# Fitting a helical minibinder to a DUF7660 protein

How do you cover a surface of leucines and aromatic rings when it is bordered by charged side chains and loop backbone? The oily groups gain from leaving water, while the polar ones pay for burial unless they find a new partner. That was the problem posed by our target, a DUF7660 domain-containing protein from Actinomycetes.

The target sequence, possibly one domain of the protein, was: MRQNNTSPAAAEAVATREDLARYVEALHAELISGAVWENDRLDRFLGALASWIKSSPGYYTNTGRPAPDDASWSFFANALGAATIYE

The starting design, a 64-residue minibinder, was: MSEEEIIEKARKLVGPQTPEEREAYEEAARAIVRMAKKPGKFSDDTIILIIVIIVILIKPPLNQ

The two are predicted to dock like this:
Amino acid sequence: MRQNNTSPAAAEAVATREDLARYVEALHAELISGAVWENDRLDRFLGALASWIKSSPGYYTNTGRPAPDDASWSFFANALGAATIYE
Amino acid sequence: MSEEEIIEKARKLVGPQTPEEREAYEEAARAIVRMAKKPGKFSDDTIILIIVIIVILIKPPLNQ
Repeated sequence: MRQNNTSPAAAEAVATREDLARYVEALHAELISGAVWENDRLDRFLGALASWIKSSPGYYTNTGRPAPDDASWSFFANALGAATIYE
Repeated sequence: MSEEEIIEKARKLVGPQTPEEREAYEEAARAIVRMAKKPGKFSDDTIILIIVIIVILIKPPLNQ
């Protein structure tokens, strides 16, 4: 399942370019180690990523977090974690 | 840079794509740019880097 270093909490803690790169490395390691992602092909993953980003405004507003048009490093980390399974 | 220039520059950095990957790349990269390209948020070079980091994640089938 999802590891501590790729969890939603870990994504929320991403605050810098270097943090994002480490989060991406953690996701890559998860996939290589045999984790089952719904979106395990590049075209499906990128499609899911685009869809999640377009749908995210309501999600963040309801949680009291930064507005959707106020992108942050943690926003992109959250989008990446979601894209592994989002339909 | 324009949205289209950022997308194309990042695409050249991520390398060859199948037609299906290219179509999904365009959709994802455009969504990223529209979210990130705001006054005072990210430089164009930083946005390109974000796209490249994200896309490289899922290239193990292409041995890259």

All the structures and binding effects here were computed by a predictive model, and none was measured at the bench.

The binder met the target with its second and third helices and the adjoining loops. Each variant carried one or two replacements in the binder and was compared with the parent, meaning the best design up to that point.

## The middle of helix 2

We begin with A31R, whose predicted binding outlook was strongly negative. In the parent, the methyl group of binder Ala31 rested against target Ile53. With arginine, the binder could not be placed reliably on the target. Probably a long, charged side chain was hard to accommodate beside that hydrocarbon.

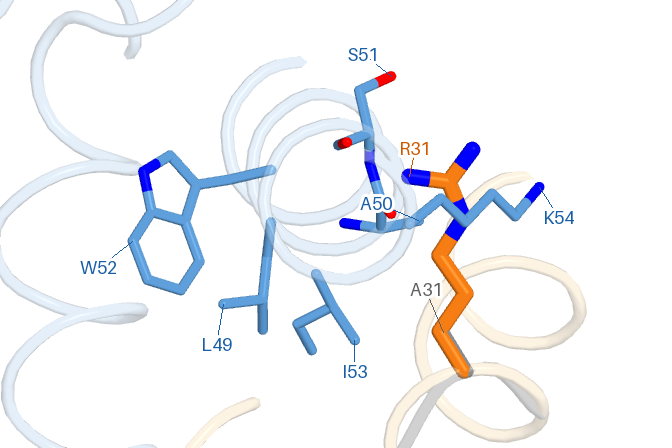
A31R laid onto the parent's pose near target Ala50, Ile53 and Lys54, with the old side chain gray, the new one orange and target residues blue. Here and below, any dashes link polar atoms that lie close in one sampled model; the text follows the consensus of the predictions, so the two can differ.

For A31G, the predicted consequence for complex formation was a loss. Glycine hardly reached target Ile53. Elsewhere, binder Phe42 gained contact with target Phe76, while binder Leu57 lost its backbone hydrogen bond to target His28. Alanine seemed to suit this spot by offering a little hydrophobic surface and supporting the helix, which glycine does poorly.

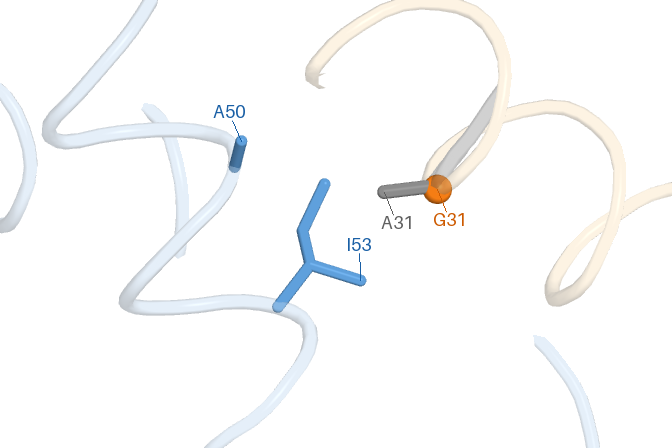
A31G beside target Ala50 and Ile53.

## The tip of helix 3

V55F was predicted to make a far looser binder than the parent. Binder Val55 had only grazed target Leu46, and phenylalanine left the complex without a dependable arrangement. A light contact need not mean spare room, and the rigid ring may have been too large.

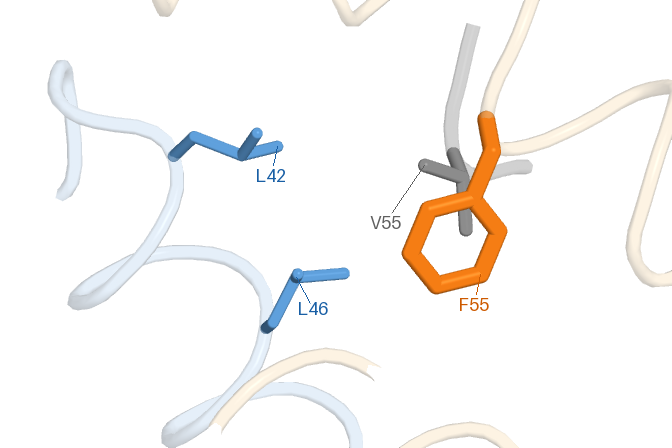
V55F with target Leu42 and Leu46.

Variant I58Y had lower computed affinity than the parent. Binder Ile58 had leaned on target Trp37 and Phe45. Tyrosine kept both, reached target Leu31, Asp40, Arg41 and Leu42, and formed a hydrogen bond to the backbone of target Asn39. Neighboring binder residues also gained contacts, although the bond to target His28 disappeared. Notice that touching more of the target did not help; the contacts alone did not explain this result.

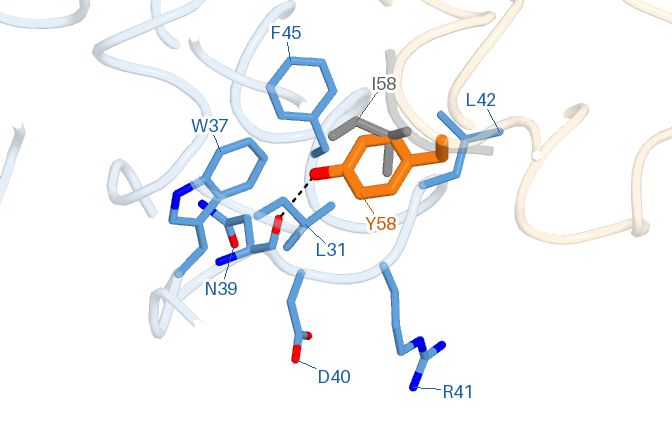
I58Y among target Leu31, Trp37, Asn39, Leu42 and Phe45.

The binder bearing K38R/I58V was expected to stick far less well than the parent. Binder Lys38, on helix 2, had scarcely met target Asp69, whereas Ile58 had covered two of the target's aromatic rings. No trustworthy complex emerged for the variant. Arginine preserved the charge and valine removed a carbon, so thinner packing was a plausible cause, but the two effects could not be separated.

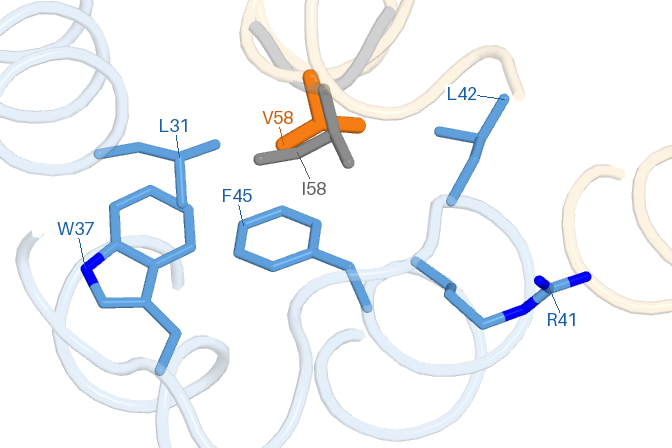
I58V near target Trp37, Leu42 and Phe45.

Modelling F42W/I58H suggested much poorer binding. In the parent, binder Phe42 reached from the loop between the helices to target Ala71, Ser72 and Trp73. The variant's placement was uncertain. Tryptophan may have crowded that loop contact, or histidine may have been too polar for target Trp37 and Phe45, or both.

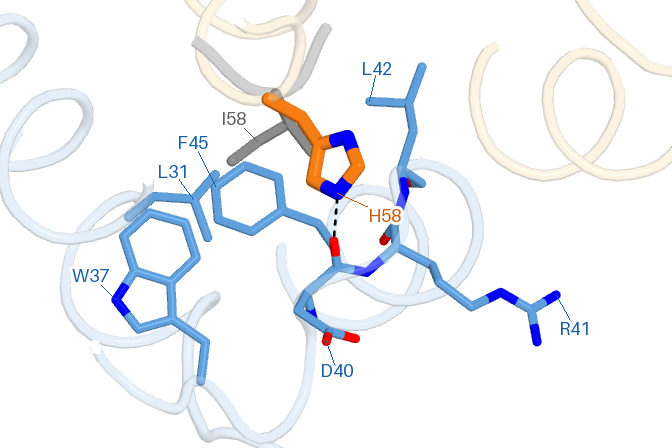
I58H near target Trp37, Asp40 and Phe45.

## Along the faces of both helices

With E21V, the modelled outlook for binding was negative. Binder Glu21, early in helix 2, had lain against target Leu42. You might expect valine to suit a leucine, yet no convincing bound arrangement was found. Glutamate can pack with its stem while leaving its charge in water, and it favors a helix more than valine does; either property might have mattered.

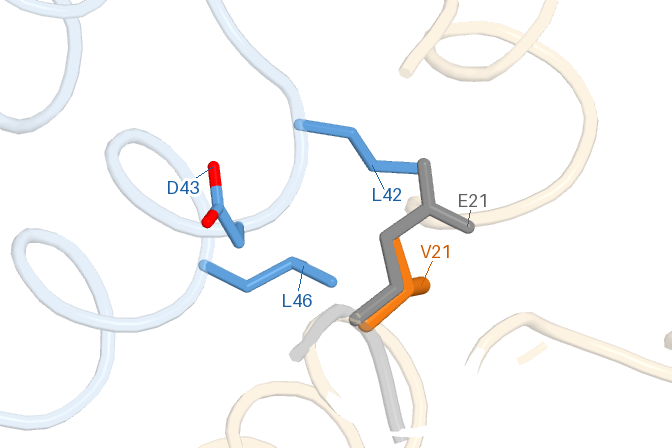
E21V beside target Leu42, Asp43 and Leu46.

I32L brought a predicted loss in complex formation. Binder Ile32, on helix 2, had pressed against target Phe76, and with leucine the model could not settle on a placement. These side chains are isomers, so the result suggested that the position of the branch mattered beside this ring.

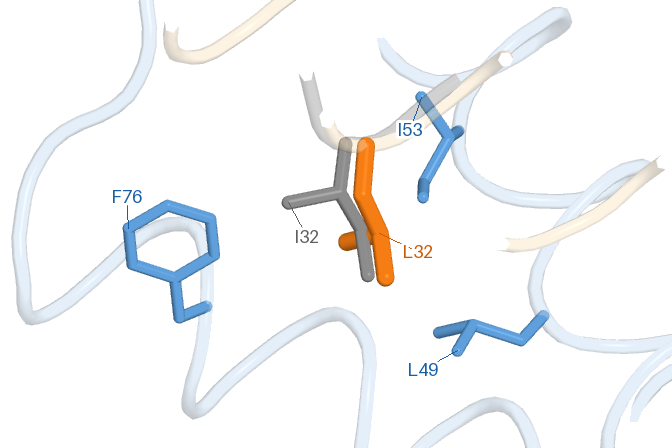
I32L with target Leu49, Ile53 and Phe76.

L57F left the binder neither tighter nor looser in the prediction, and the parent was retained. Binder Leu57, on helix 3, had touched target Val24, and phenylalanine did the same. The backbone hydrogen bond to target His28 vanished without an evident cost, a reason for caution in blaming other outcomes on that bond alone.

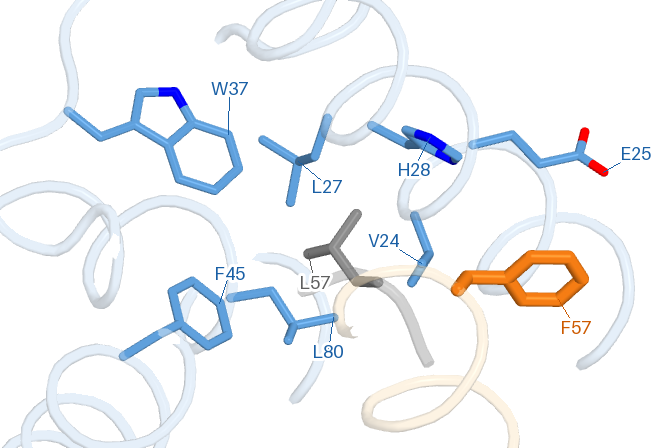
L57F among target Val24, His28, Trp37 and Phe45.

For I50V, predicted affinity fell below the parent's. Binder Ile50, on helix 3, had spanned target Leu20, Trp73 and Phe76. Valine kept the two rings but no longer reached the leucine. Binder Phe42 also lost target Ser72, and the bond to target His28 was absent. Isoleucine's extra carbon probably helped fill this hydrophobic patch.

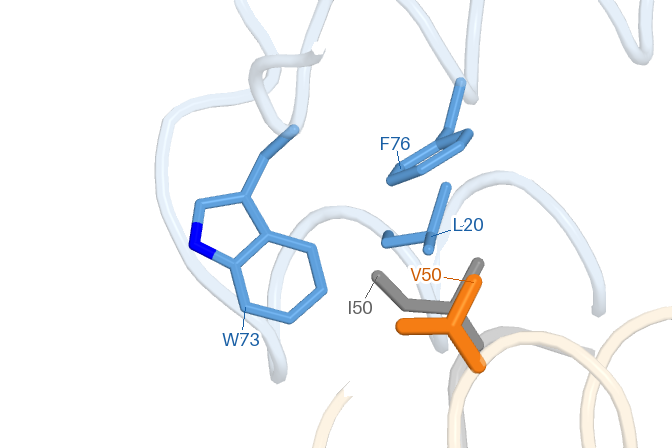
I50V facing target Leu20, Trp73 and Phe76.

Carrying I58P, the binder was expected to hold the target less well than the parent did. Proline kept target Phe45 but exchanged target Trp37 for Leu42. Binder Ile54 and Val55 gained hydrophobic contacts, while the bond to target His28 was lost. Proline lacks a backbone NH and restricts the chain, so it may have reshaped the helix tip as well as uncovering the tryptophan.

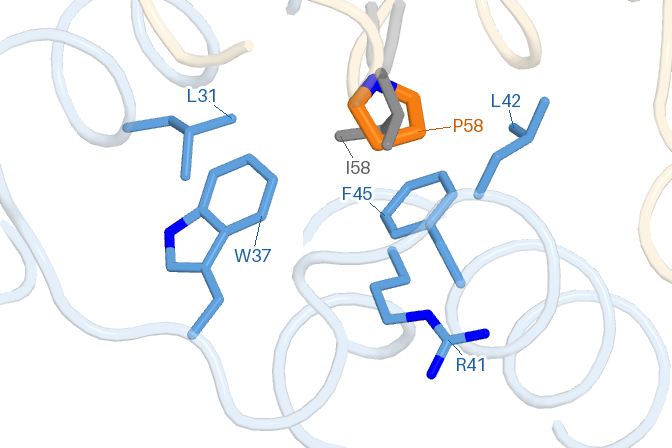
I58P near target Trp37, Leu42 and Phe45.

## The far end of helix 2 and the middle of helix 3

The calculation for M35I pointed to much better binding, and this variant became the parent. Binder Met35, on helix 2, had contacted target Ala71 and Phe75. Isoleucine instead met target Ile53, Gly58, Tyr59, Asp70, Phe75 and Phe76, and neighboring binder Arg34 settled against target Tyr59. Methionine is slender and flexible, whereas isoleucine holds its bulk near the backbone. That compact shape plausibly fitted better among the target's rings and gave up less freedom on binding.

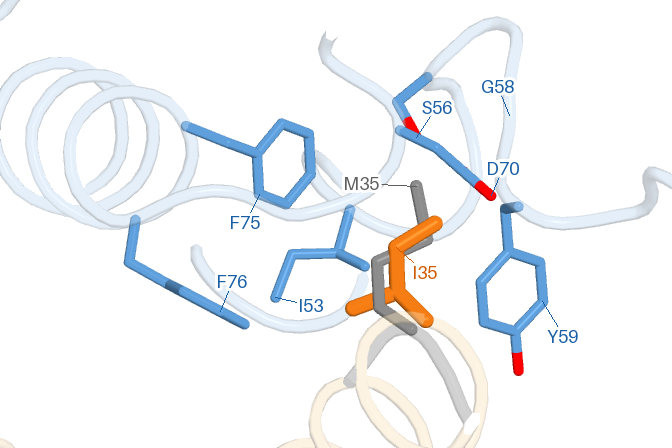
M35I surrounded by target Ile53, Tyr59, Phe75 and Phe76.

The computed outlook for P39S/I54A was positive, and both replacements were carried forward. At the end of helix 2, binder Pro39 had only brushed target Gly64, while serine sat against target Ala71. On helix 3, binder Ile54 had rested on target Leu80, while alanine merely skimmed target Phe45, Leu46, Leu49 and Leu80.

Meanwhile, binder Phe42 gained target Phe76, and binder Val55 gained target Leu42 and Leu46. Removing proline may have relaxed helix 2, or removing bulk may have let helix 3 sit closer. Neither replacement was tried alone, so the credit belonged to the pair.

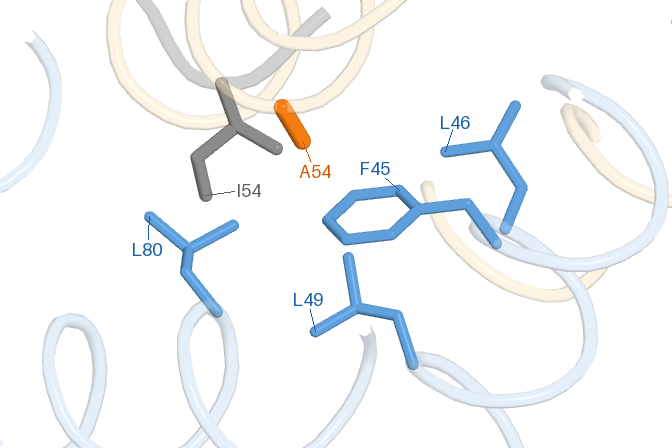
I54A facing target Phe45, Leu46, Leu49 and Leu80.

For A54M, the modelled consequence was a large loss in complex formation. Where alanine had made only glancing contacts, methionine engaged target Leu49, Phe76 and Leu80. Binder Glu27 also reached target Ala50 and formed a salt bridge with target Lys54. However, binder Ala36 lost target Phe76, and binder Val55 lost target Leu42. One reading is that the long side chain made its own contacts at the expense of the fit elsewhere.

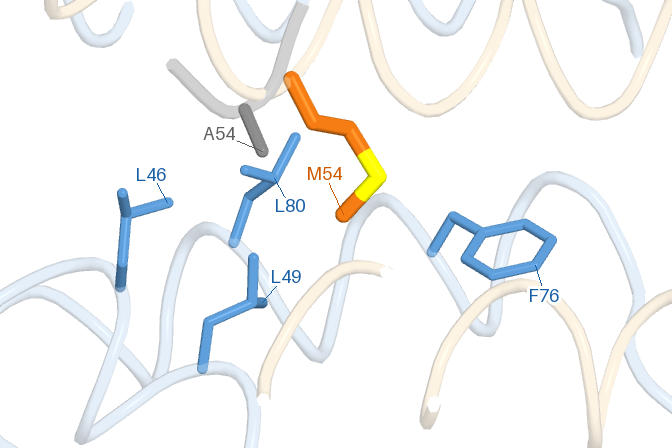
A54M among target Leu46, Leu49, Phe76 and Leu80.

S39Y made a much looser binder than the parent, according to the prediction. Binder Ser39 had nestled against target Ala71, but tyrosine only brushed target Ala67. Binder Ile35 also lost a contact that it made with target Ala71 in this parent. The ring probably could not tuck against the target loop as serine had.

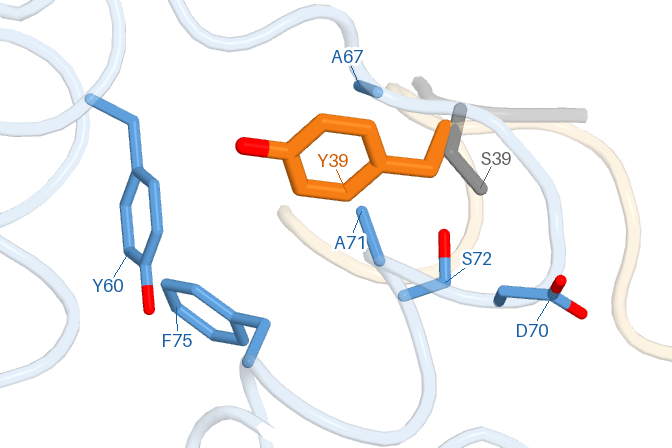
S39Y near target Tyr60, Ala67, Asp70 and Ala71.

Variant S39R had far lower predicted affinity than the parent. Serine's contact with target Ala71 gave way to a complex too uncertain to interpret. Together, tyrosine and arginine suggested that this position had little tolerance for bulk, whether aromatic or charged.

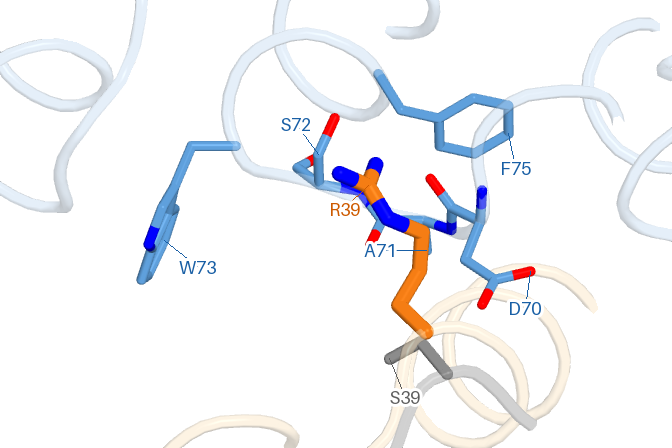
S39R laid onto the parent's pose beside target Asp70, Ala71 and Ser72.

## Against the target's leucines and aromatic rings

The binder with E27K/A28G was predicted to cling far more weakly than the parent. On helix 2, binder Glu27 had lightly touched target Ala50 and Lys54, and lysine retained only the faint contact with the alanine. Binder Ala28 had rested on target Leu46, which glycine hardly reached. Binder Glu20 and Ala24 lost target Asp43 and Leu46, respectively, although binder Ile58 picked up target Asp40. Repulsion from target Lys54, a missing methyl group and a floppier helix were all possible causes that this pair could not distinguish.

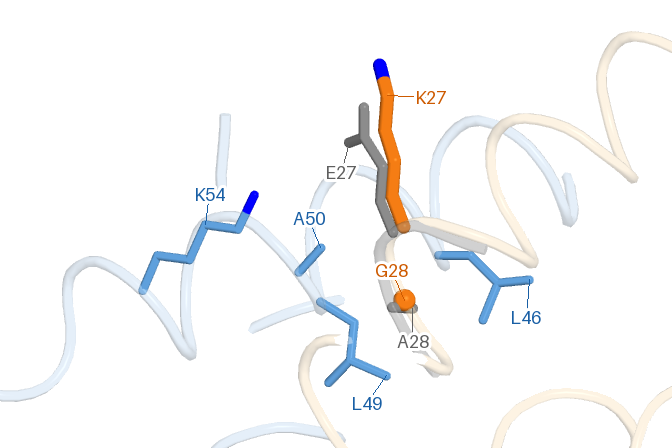
E27K/A28G opposite target Leu46, Leu49, Ala50 and Lys54.

Modelling A36E indicated far poorer binding. Binder Ala36, on helix 2, had set its methyl group against target Phe76, and the glutamate variant had no reliable placement. The likely difficulty was forcing a larger, negatively charged group out of water and against an aromatic ring.

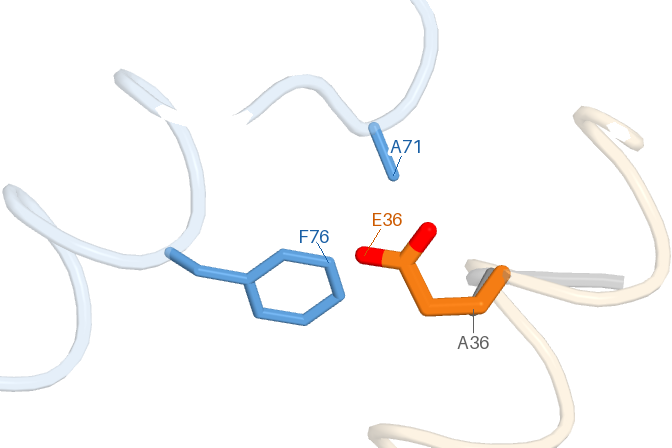
A36E laid onto the parent's pose next to target Ala71 and Phe76.

For L57V, the predicted binding outlook was positive, and the replacement was kept. In this parent, binder Leu57 contacted target Val24, Leu27, His28, Phe45 and Leu80. Valine gave up the packing against target His28 and Leu80, added target Trp37 and preserved the backbone hydrogen bond to the histidine. Binder Ile53 gained target Leu20 and binder Ile58 gained target Asp40, while binder Val55 lost target Leu46. Since phenylalanine had been tolerated in an earlier parent, a strict size limit seemed less likely than a better seating of helix 3.

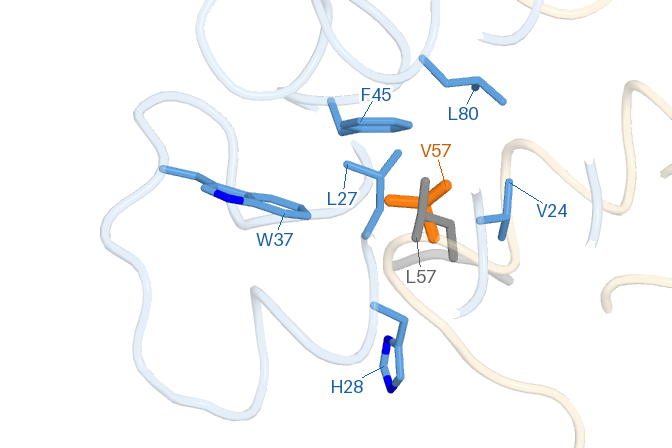
L57V among target Val24, Leu27, His28, Trp37 and Phe45.

## The whole interface

The best design overall carried M35I/P39S/I54A/L57V. It was predicted to bind far better than the start, and its interface was modelled with confidence.

Its sequence was: MSEEEIIEKARKLVGPQTPEEREAYEEAARAIVRIAKKSGKFSDDTIILIIVIAVIVIKPPLNQ

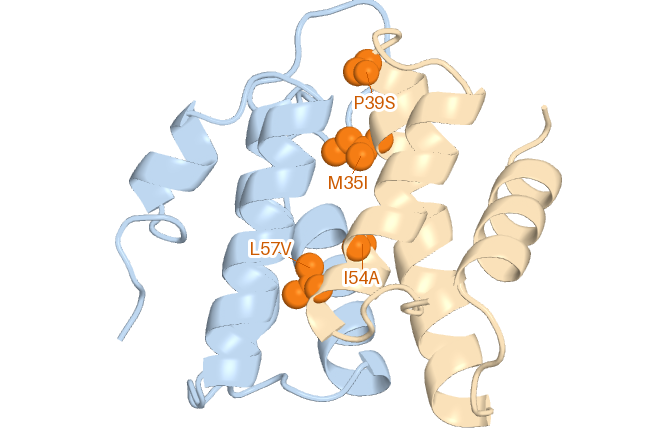
The final complex, with the target pale blue, the binder pale orange and the side chains that differ from the start as orange spheres.

So what did this target want from a binder? On helix 2, the predictions favored compact hydrophobic side chains: Ala31 against target Ile53, Ile32 and Ala36 against target Phe76, and especially Ile35 among target Tyr59, Phe75 and Phe76. Beside target Ala71, they preferred a small residue, binder Ser39, with binder Phe42 covering the adjacent surface.

On helix 3, they favored branched hydrocarbons: Ile50 against target Trp73 and Phe76, and Val57 and Ile58 against target Trp37 and Phe45. Between these, binder position 54 fared best as alanine, in company with Ser39.

The predictions argued against long, charged side chains at binder positions 31 and 36, glycine at 31, bulky residues at 39 and 55, and methionine at 54. Even the modest replacements E21V, I32L and I50V carried a computed cost. Above all, they favored side chains shaped to let both helices lie against the target together, even when a larger residue could touch more of it.